Target, an AAA-ATPase-like domain-containing protein from Bacteroides (possibly a single domain of it): MGNETPEATTMVAYLFYDIQNGDMDSALRRLQTFLSTIPYCENTKYEGHYQQLFYVIFSLLNYYVDIEVRTPRGRVDVVLRTKTTLYVMELKLDKTAGEAMEQINLKNYPERFALCGLPVVKVAINFDSERGTIEDWEIEKG

Starting minibinder, 66 residues: MSRRRRRRRRDEALERLTSFLNLPRLRSIARDLRRRIAASSGADRVIYEILLEAVLEIIDYKEAHQ

Predicted complex (target, then binder):
């Protein structure tokens, strides 16, 4: 019997699968879809909302995740360490993914994170406060 | 993708996730989510409630398969 799995549990399982396979693009598409099903609320208008959401979701998946990580070159919004990859993420609201990527590049993180021994992947994500979900993203792999 | 292939992929993903997480960790996450729900409103609260439901289902799954 194919047991019924709640929609959220299925989403979490697939999210874990995508990230475990190094497919952050599919993971972000899945998150985009998930967030699009959430009823509109005014509290989606600030970046802290999305940082905490990422923290909770990635912590659930038992990955190392920190938010607002201080470095000598600035503050990184989200750092996610998987078995194969260190993701450095910048989140913006009502901007563009390109602007977020420019921010990552200006902060110039390579030496700090190169010492962890994993490839560093830059993830720039822009959210749409009106829709309460991800609008666009850019991923730069090393 | 066929229904059989899609169902198998989902089952594999769920098995990987549930074997990767342990019950003490899952229960700790559930406590954190309950705390966040109590302290939040709007979209934050809705999202945390949905995630808590998923966590509780995963806990039930693991307890049934121990």
């Amino acid at each position: 019997m194919g047991n019924e799995t709640p929609e959220a549990t299925t989403m979490v399982a697939y999210l874990f699968y995508d990230i475990q396979n190094g497919d952050m693009d599919s993971a972000l598409r899945r998150l985009q879809t998930f967030l699009s099903t959430i009823p509109y609320c005014e509290n989606t208008k600030y970046e802290g909302h999305y940082q905490q959401l990422f923290y909770v979701i990635f912590s659930l998946l038992n990955y190392y995740v920190d938010i607002e990580v201080r470095t000598p070159r600035g503050r990184v919004d989200v750092v996610l360490r998987t078995k194969t990859t260190l993701y450095v993420m910048e989140l913006k609201l009502d901007k563009t993914a390109g602007e977020a990527m420019e921010q990552i590049n200006l902060k110039n993180y390579p030496e700090r994170f190169a010492l962890c021994g994993l490839p560093v992947v830059k993830v720039a994500i822009n959210f749409d406060s009106e829709r309460g979900t991800i609008e666009d993203w850019e991923i730069e792999k090393g | 993708m066929s229904r059989r292939r899609r169902r198998r992929r989902r089952d594999e993903a769920l098995e990987r996730l549930t074997s990767f997480l342990n019950l003490p960790r899952l229960r700790s996450i559930a406590r954190d989510l309950r705390r966040r729900i109590a302290a939040s409103s709007g979209a934050d609260r809705v999202i945390y409630e949905i995630l808590l439901e998923a966590v509780l289902e995963i806990i039930d799954y693991k307890e049934a398969h121990q």

The site is mostly helical. Binder helix 1 lies along target A13, Y14, F16 and Y17, helix 2 meets target V56 and L60, and helix 3 covers hydrophobic target F34, I38, L53 and I57. Below, residues belong to the binder unless attributed to the target.

All structures and binding effects here come from calculation, not experiment. Each variant is built on the best design so far and compared with it; its mutations carry forward only where stated.

## Variant 1

Problem: F20 rests against target F16 and N62, and I29 against target L60. What happens with the more polar F20->Y and I29->T?

Solution: Predicted affinity increases, and both mutations are kept. The new residues have the same partners, so the contacts do not explain the gain.

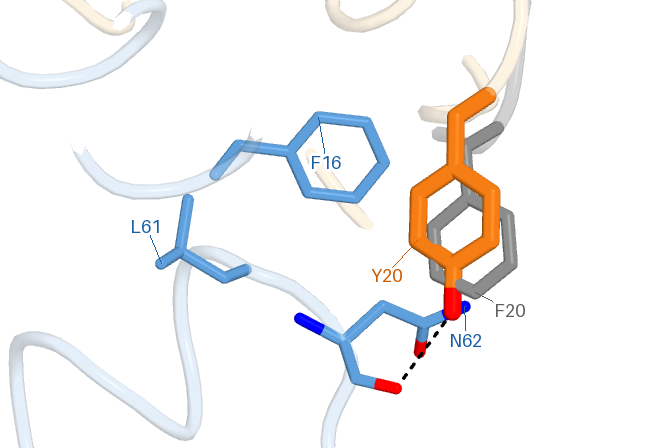
F20->Y near target F16 and N62, with the old side chain gray, the new one orange and target residues blue. Each close-up shows one of several predicted models, with close polar atoms joined by dashes; some don't hold up in repeat predictions, and the text doesn't count them.

## Variant 2

Problem: R10 touches target T10 and Y14, L14 touches target T9 and A13, and E53 hydrogen-bonds to target T5. How do R10->A, L14->F and E53->V fare?

Solution: Predicted affinity is about unchanged. A10 hydrogen-bonds to target Y14 through backbone, F14 retains target T9, and V53 leans on target T5, suggesting that the E53 bond is dispensable.

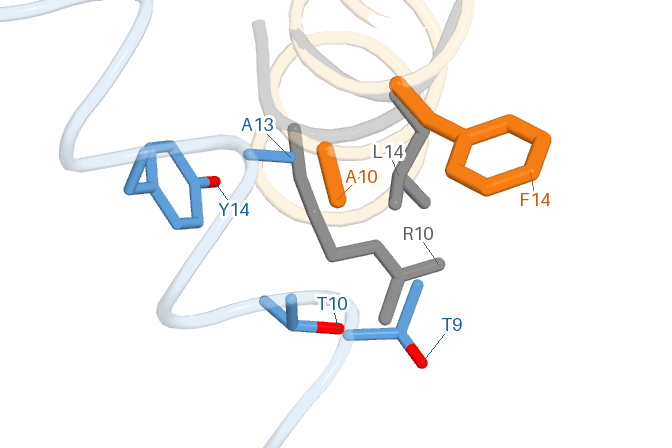
R10->A and L14->F beside target T9, T10, A13 and Y14.

## Variant 3

Problem: A43 meets target C41 and N43, I50 target F34, and V55 target L60. What follows from A43->I, I50->A and V55->I?

Solution: The calculation disfavors them. I43 reaches more neighbors but loses a backbone hydrogen bond to target N43, and I55 leaves target L60. The smaller A50 may also cover target F34 less well.

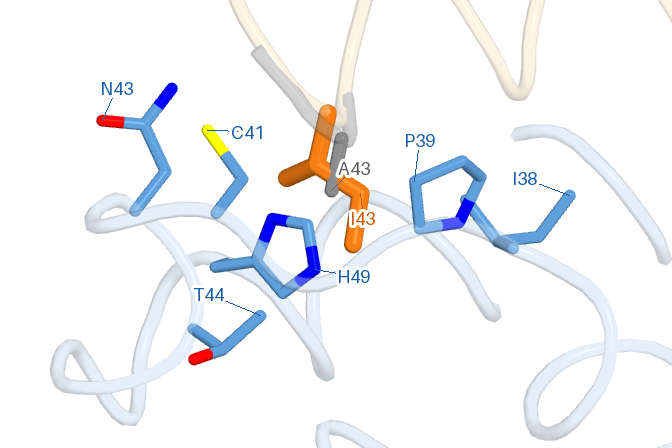
A43->I among target I38, C41, N43 and H49.

## Variant 4

Problem: R16 and S41 hydrogen-bond to target Q20 and N43, respectively; I47 contacts target F34, I38 and L53, and Y48 target V56. What about R16->L, S41->L, I47->V and Y48->A?

Solution: Predicted affinity is lower. V47 keeps its partners, but both hydrogen bonds disappear and A48 has no lasting contact; any of these losses could contribute.

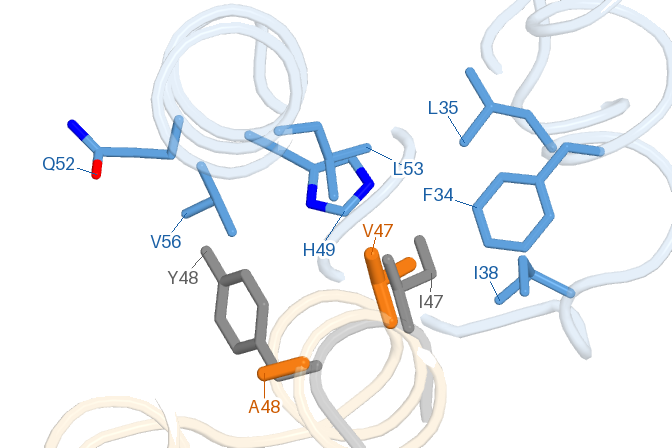
I47->V and Y48->A facing target F34, I38, L53 and V56.

## Variant 5

Problem: R6 grazes target Y14, A13 faces target A13, Y14 and Y17, A43 meets target C41 and N43, and E57 target T5 and T9. How do R6->N, A13->F, A43->I and E57->D compare?

Solution: They score below the best design so far. D57 loses target T5, while I43 moves to target I38 and Y40. The backbone bond to target N43 goes again, hinting that position 43 suits a small residue.

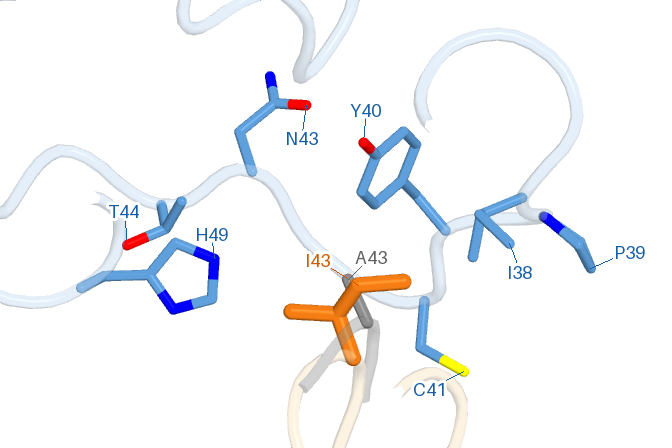
A43->I near target I38, Y40, C41 and N43.

## Variant 6

Problem: L17 nestles against target V12, A13 and F16. R36 hydrogen-bonds to target Q52, and D44 to target N43 and H49. What do L17->A, R36->Q and D44->I do?

Solution: They are expected to reduce affinity. A17 reaches only target A13, and neither Q36 nor I44 retains the hydrogen bonds. Both nonpolar and polar losses may matter.

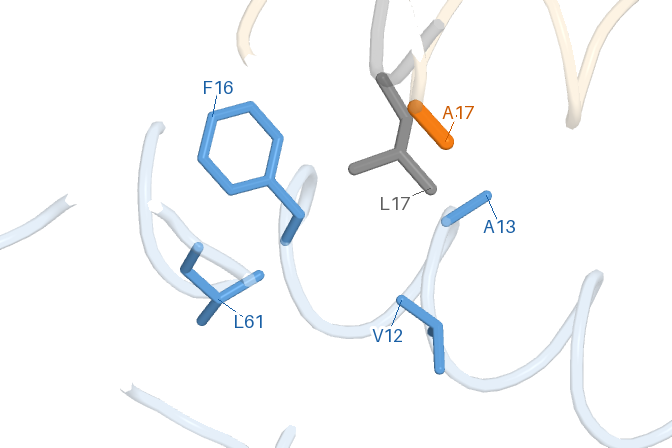
L17->A opposite target V12, A13 and F16.

## Variant 7

Problem: R16 contacts target Y17 and Q20, A54 target A8 and T9, and E57 target T5 and T9; A30 has no regular partner. What comes of R16->K, A30->V, A54->V and E57->D?

Solution: The calculation favors this set, which carries forward. V54 additionally reaches target V12. That hydrophobic contact may outweigh K16 losing target Q20 and D57 losing target T5, though no mutation is tested alone.

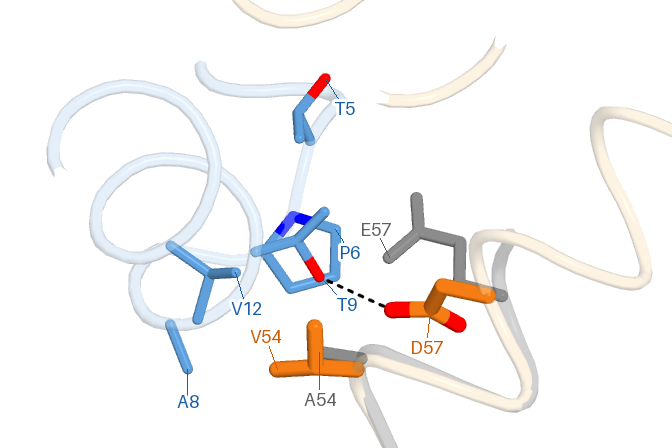
A54->V and E57->D beside target T5, A8, T9 and V12.

## Variant 8

Problem: Neither D32 nor I58 consistently touches the target. What is the effect of D32->M and I58->M?

Solution: Predicted affinity decreases. M32 reaches target V56 and M58 brushes target V12, but L17 loses target V12 and A13. Altered packing along helix 1 may cost more than the methionines add.

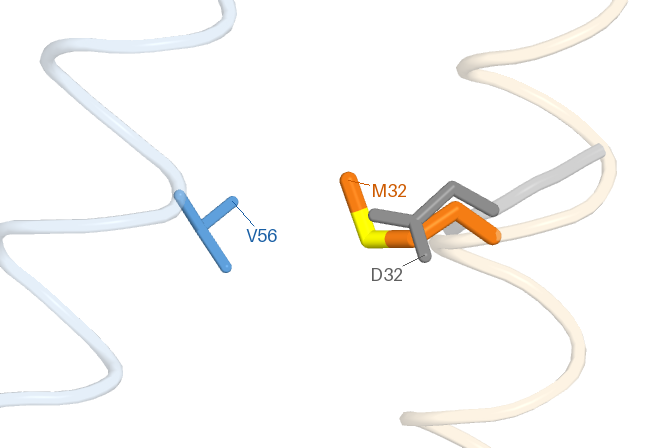
D32->M next to target V56.

## Variant 9

Problem: L17 contacts target V12, A13 and F16, while R36 bonds to target Q52 and touches target V56. How do the beta-branched replacements L17->V and R36->I fare?

Solution: Predicted affinity is higher, and both are adopted. V17 meets target A13, F16 and Y17, and I36 rests on target Q52. The binder shifts, bringing R6 to target E7 and R10 to target P6 and T9; this reseating may explain the gain.

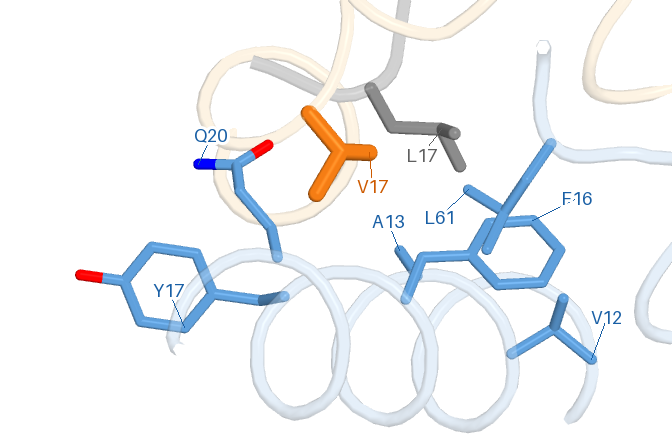
L17->V among target V12, A13, F16 and Y17.

## Variant 10

Problem: R10 now contacts target P6, T9 and T10, L14 target T9 and A13, and I50 target F34. What happens with R10->Q, L14->S and I50->F?

Solution: Predicted affinity decreases sharply. The binder cannot be placed reliably, so lost hydrophobic packing at 14 and crowding at 50 are only guesses.

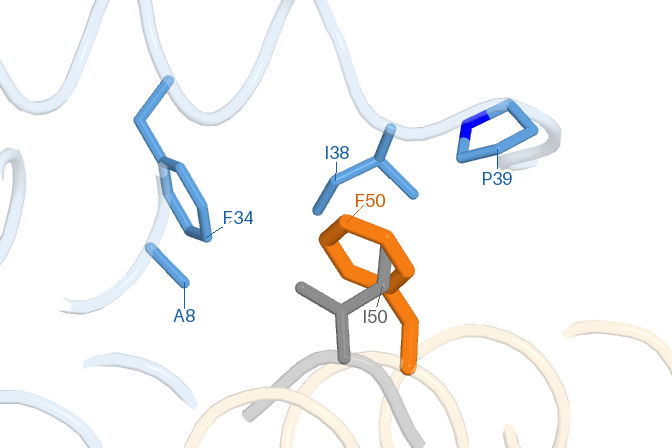
I50->F near target A8, F34 and I38.

## Variant 11

Problem: V46 lies against target P39, and E53 hydrogen-bonds to target T5. Do V46->R and E53->N change the prediction?

Solution: The variant scores about level with the best design so far. Both residues keep their partners, although the hydrogen bond goes, suggesting some tolerance for charge changes here.

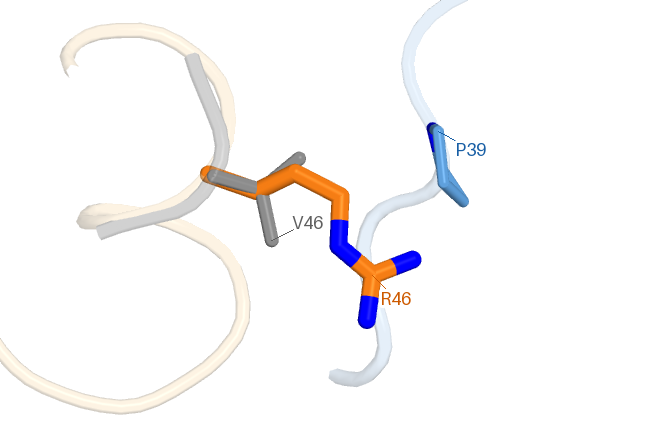
V46->R beside target P39.

## Variant 12

Problem: R10 touches target P6 and T9, with a backbone hydrogen bond to target T10; E53 bonds to target T5. What about the nonpolar R10->I and E53->L?

Solution: The pair is disfavored by the calculation. Their partners remain, but both bonds vanish, L14 loses target T9 and D57 loses target T5. Since other variants tolerate losing the E53 bond, the remaining changes seem likelier causes.

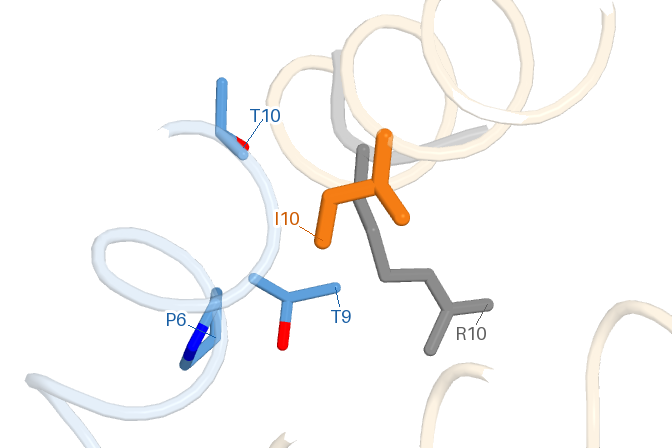
R10->I alongside target P6, T9 and T10.

## Variant 13

Problem: I47 contacts target F34, I38 and L53, L51 target F34 and I57, and E53 target T5. What results from I47->V, L51->F and E53->N?

Solution: Predicted affinity holds roughly steady. V47 loses target F34, F51 gains target L53, and N53 only skims target T5. The larger ring may compensate for the smaller valine.

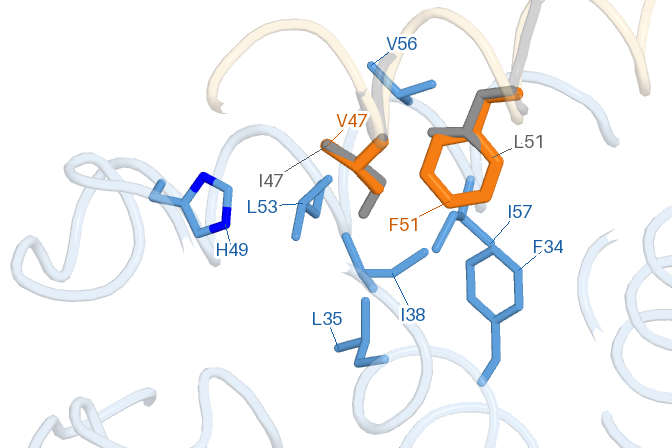
L51->F and I47->V facing target F34, I38, L53 and I57.

## Variant 14

Problem: R6, L26 and V46 touch target E7, L60 and P39, respectively. Y20 contacts target Q20, Y63 and K83 and bonds backbone to backbone with target N62. How do R6->W, Y20->N, L26->V and V46->S compare?

Solution: They score far below the best design so far. W6 adds target P6, but N20 and V26 make only glancing contacts and S46 none that lasts. Losing the tyrosine's broad packing plausibly contributes.

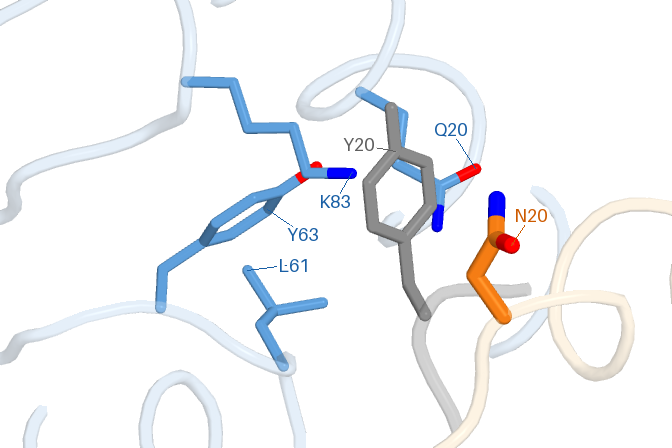
Y20->N near target Q20, Y63 and K83.

## Variant 15

Problem: V46 meets target P39, I47 target F34, I38 and L53, and V54 target A8, T9 and V12; K62 lacks a steady partner. What follows from V46->R, I47->L, V54->A and K62->V?

Solution: Predicted affinity is lower, although R46 forms a salt bridge with target E4 and L47 adds target L35. Possible causes are A54 losing target V12 and Y20 losing its links to target N62 and Y63.

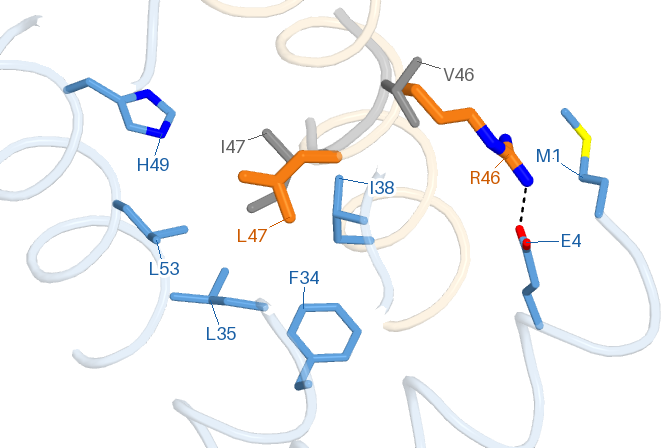
I47->L and V46->R with target M1, E4, F34 and L35.

## Variant 16

Problem: R25 hydrogen-bonds to the backbone of target S59, L61 and Y63. L33 touches target V56, V46 target P39, and D57 target T5 and T9. What do R25->N, L33->Q, V46->A and D57->A do?

Solution: They are expected to reduce affinity greatly, and no trustworthy complex emerges. Asparagine is probably too short to reproduce arginine's bonds, though all four mutations may contribute.

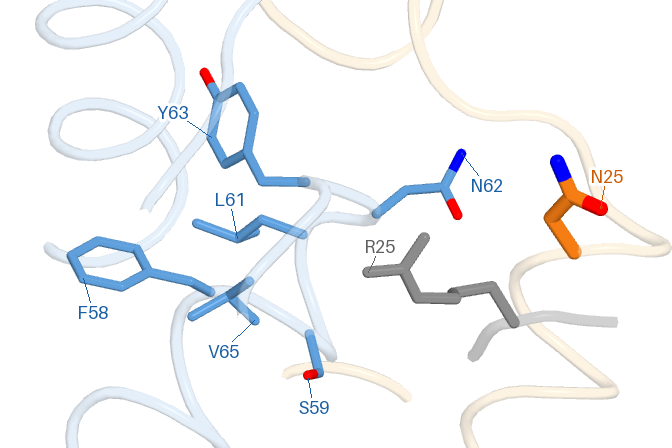
R25->N beside target S59, L61 and Y63.

## Variant 17

Problem: Y48, E53 and D57 hydrogen-bond to target Q52, T5 and T9, respectively, and L51 sits against target F34 and I57. What comes of Y48->H, L51->G, E53->Q and D57->L?

Solution: The calculation strongly disfavors them and leaves the binding geometry uncertain. Glycine removes a hydrophobic side chain and may destabilize helix 3, but its effect is not isolated.

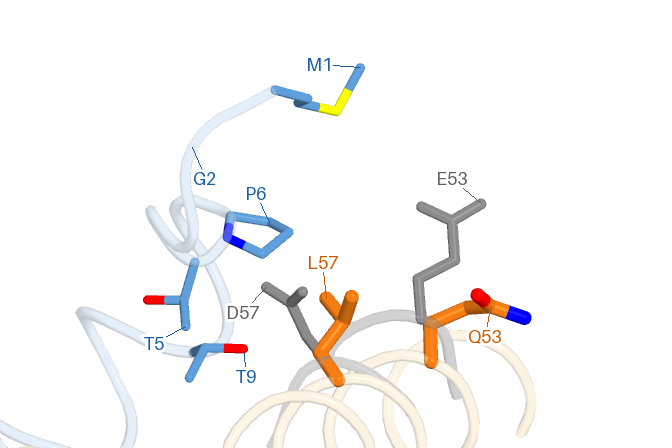
D57->L and E53->Q near target T5 and T9.

## Variant 18

Problem: L33 touches target V56, E53 bonds to target T5, and V55 contacts target L60. How do L33->I, E53->N and V55->A fare?

Solution: They are expected to enhance affinity and are kept. I33 and N53 rest against the same partners, while A55 only grazes target L60. T29 gains a hydrogen bond to the backbone of target S59, perhaps because helix 2 can settle closer.

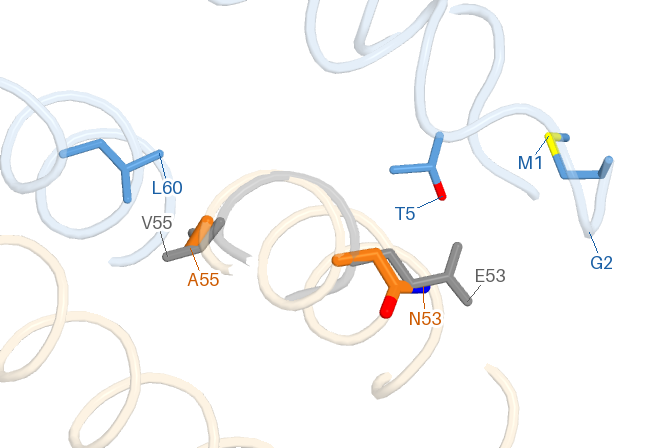
E53->N and V55->A with target T5 and L60.

## The resulting design

The best design overall combines variants 1, 7, 9 and 18, with predicted affinity far above the start and a confidently modelled interface: MSRRRRRRRRDEALEKVTSYLNLPRLRSTVRDIRRIIAASSGADRVIYEILLNVALDIIDYKEAHQ

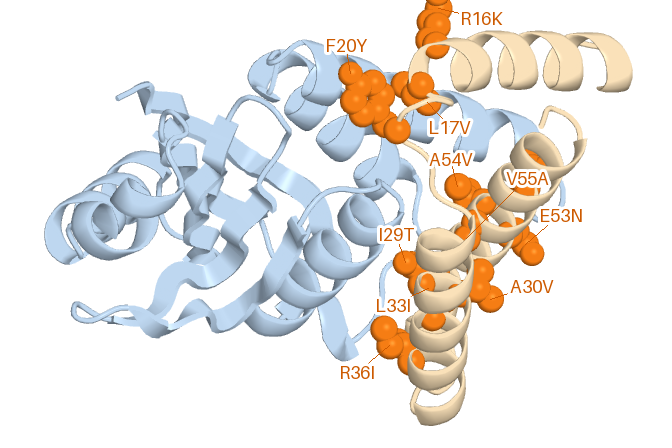
The final complex, with the target pale blue, the binder pale orange and side chains that differ from the start as orange spheres.

Because mutations come in groups, preferences at single positions remain inferences. The predictions favor a hydrophobic helix 3 face: I47, I50 and L51 around target F34, and valine at 54 reaching target V12. Around it, they favor a small residue at 43 and hydrogen bonds from D44, Y48 and D57 to target N43, Q52 and T9, respectively.

Elsewhere, they favor R10 and a nonpolar residue at 14 beside target T9, branched nonpolar residues at 17, 33 and 36, an aromatic ring at 20, and R25 and T29 bonding to the target backbone. Position 53 is relatively permissive, and 46 tolerates arginine.

The predictions argue against combinations that strip down the side chains at 20, 25, 48 or 51, enlarge 43, or add new contacts at the expense of existing packing.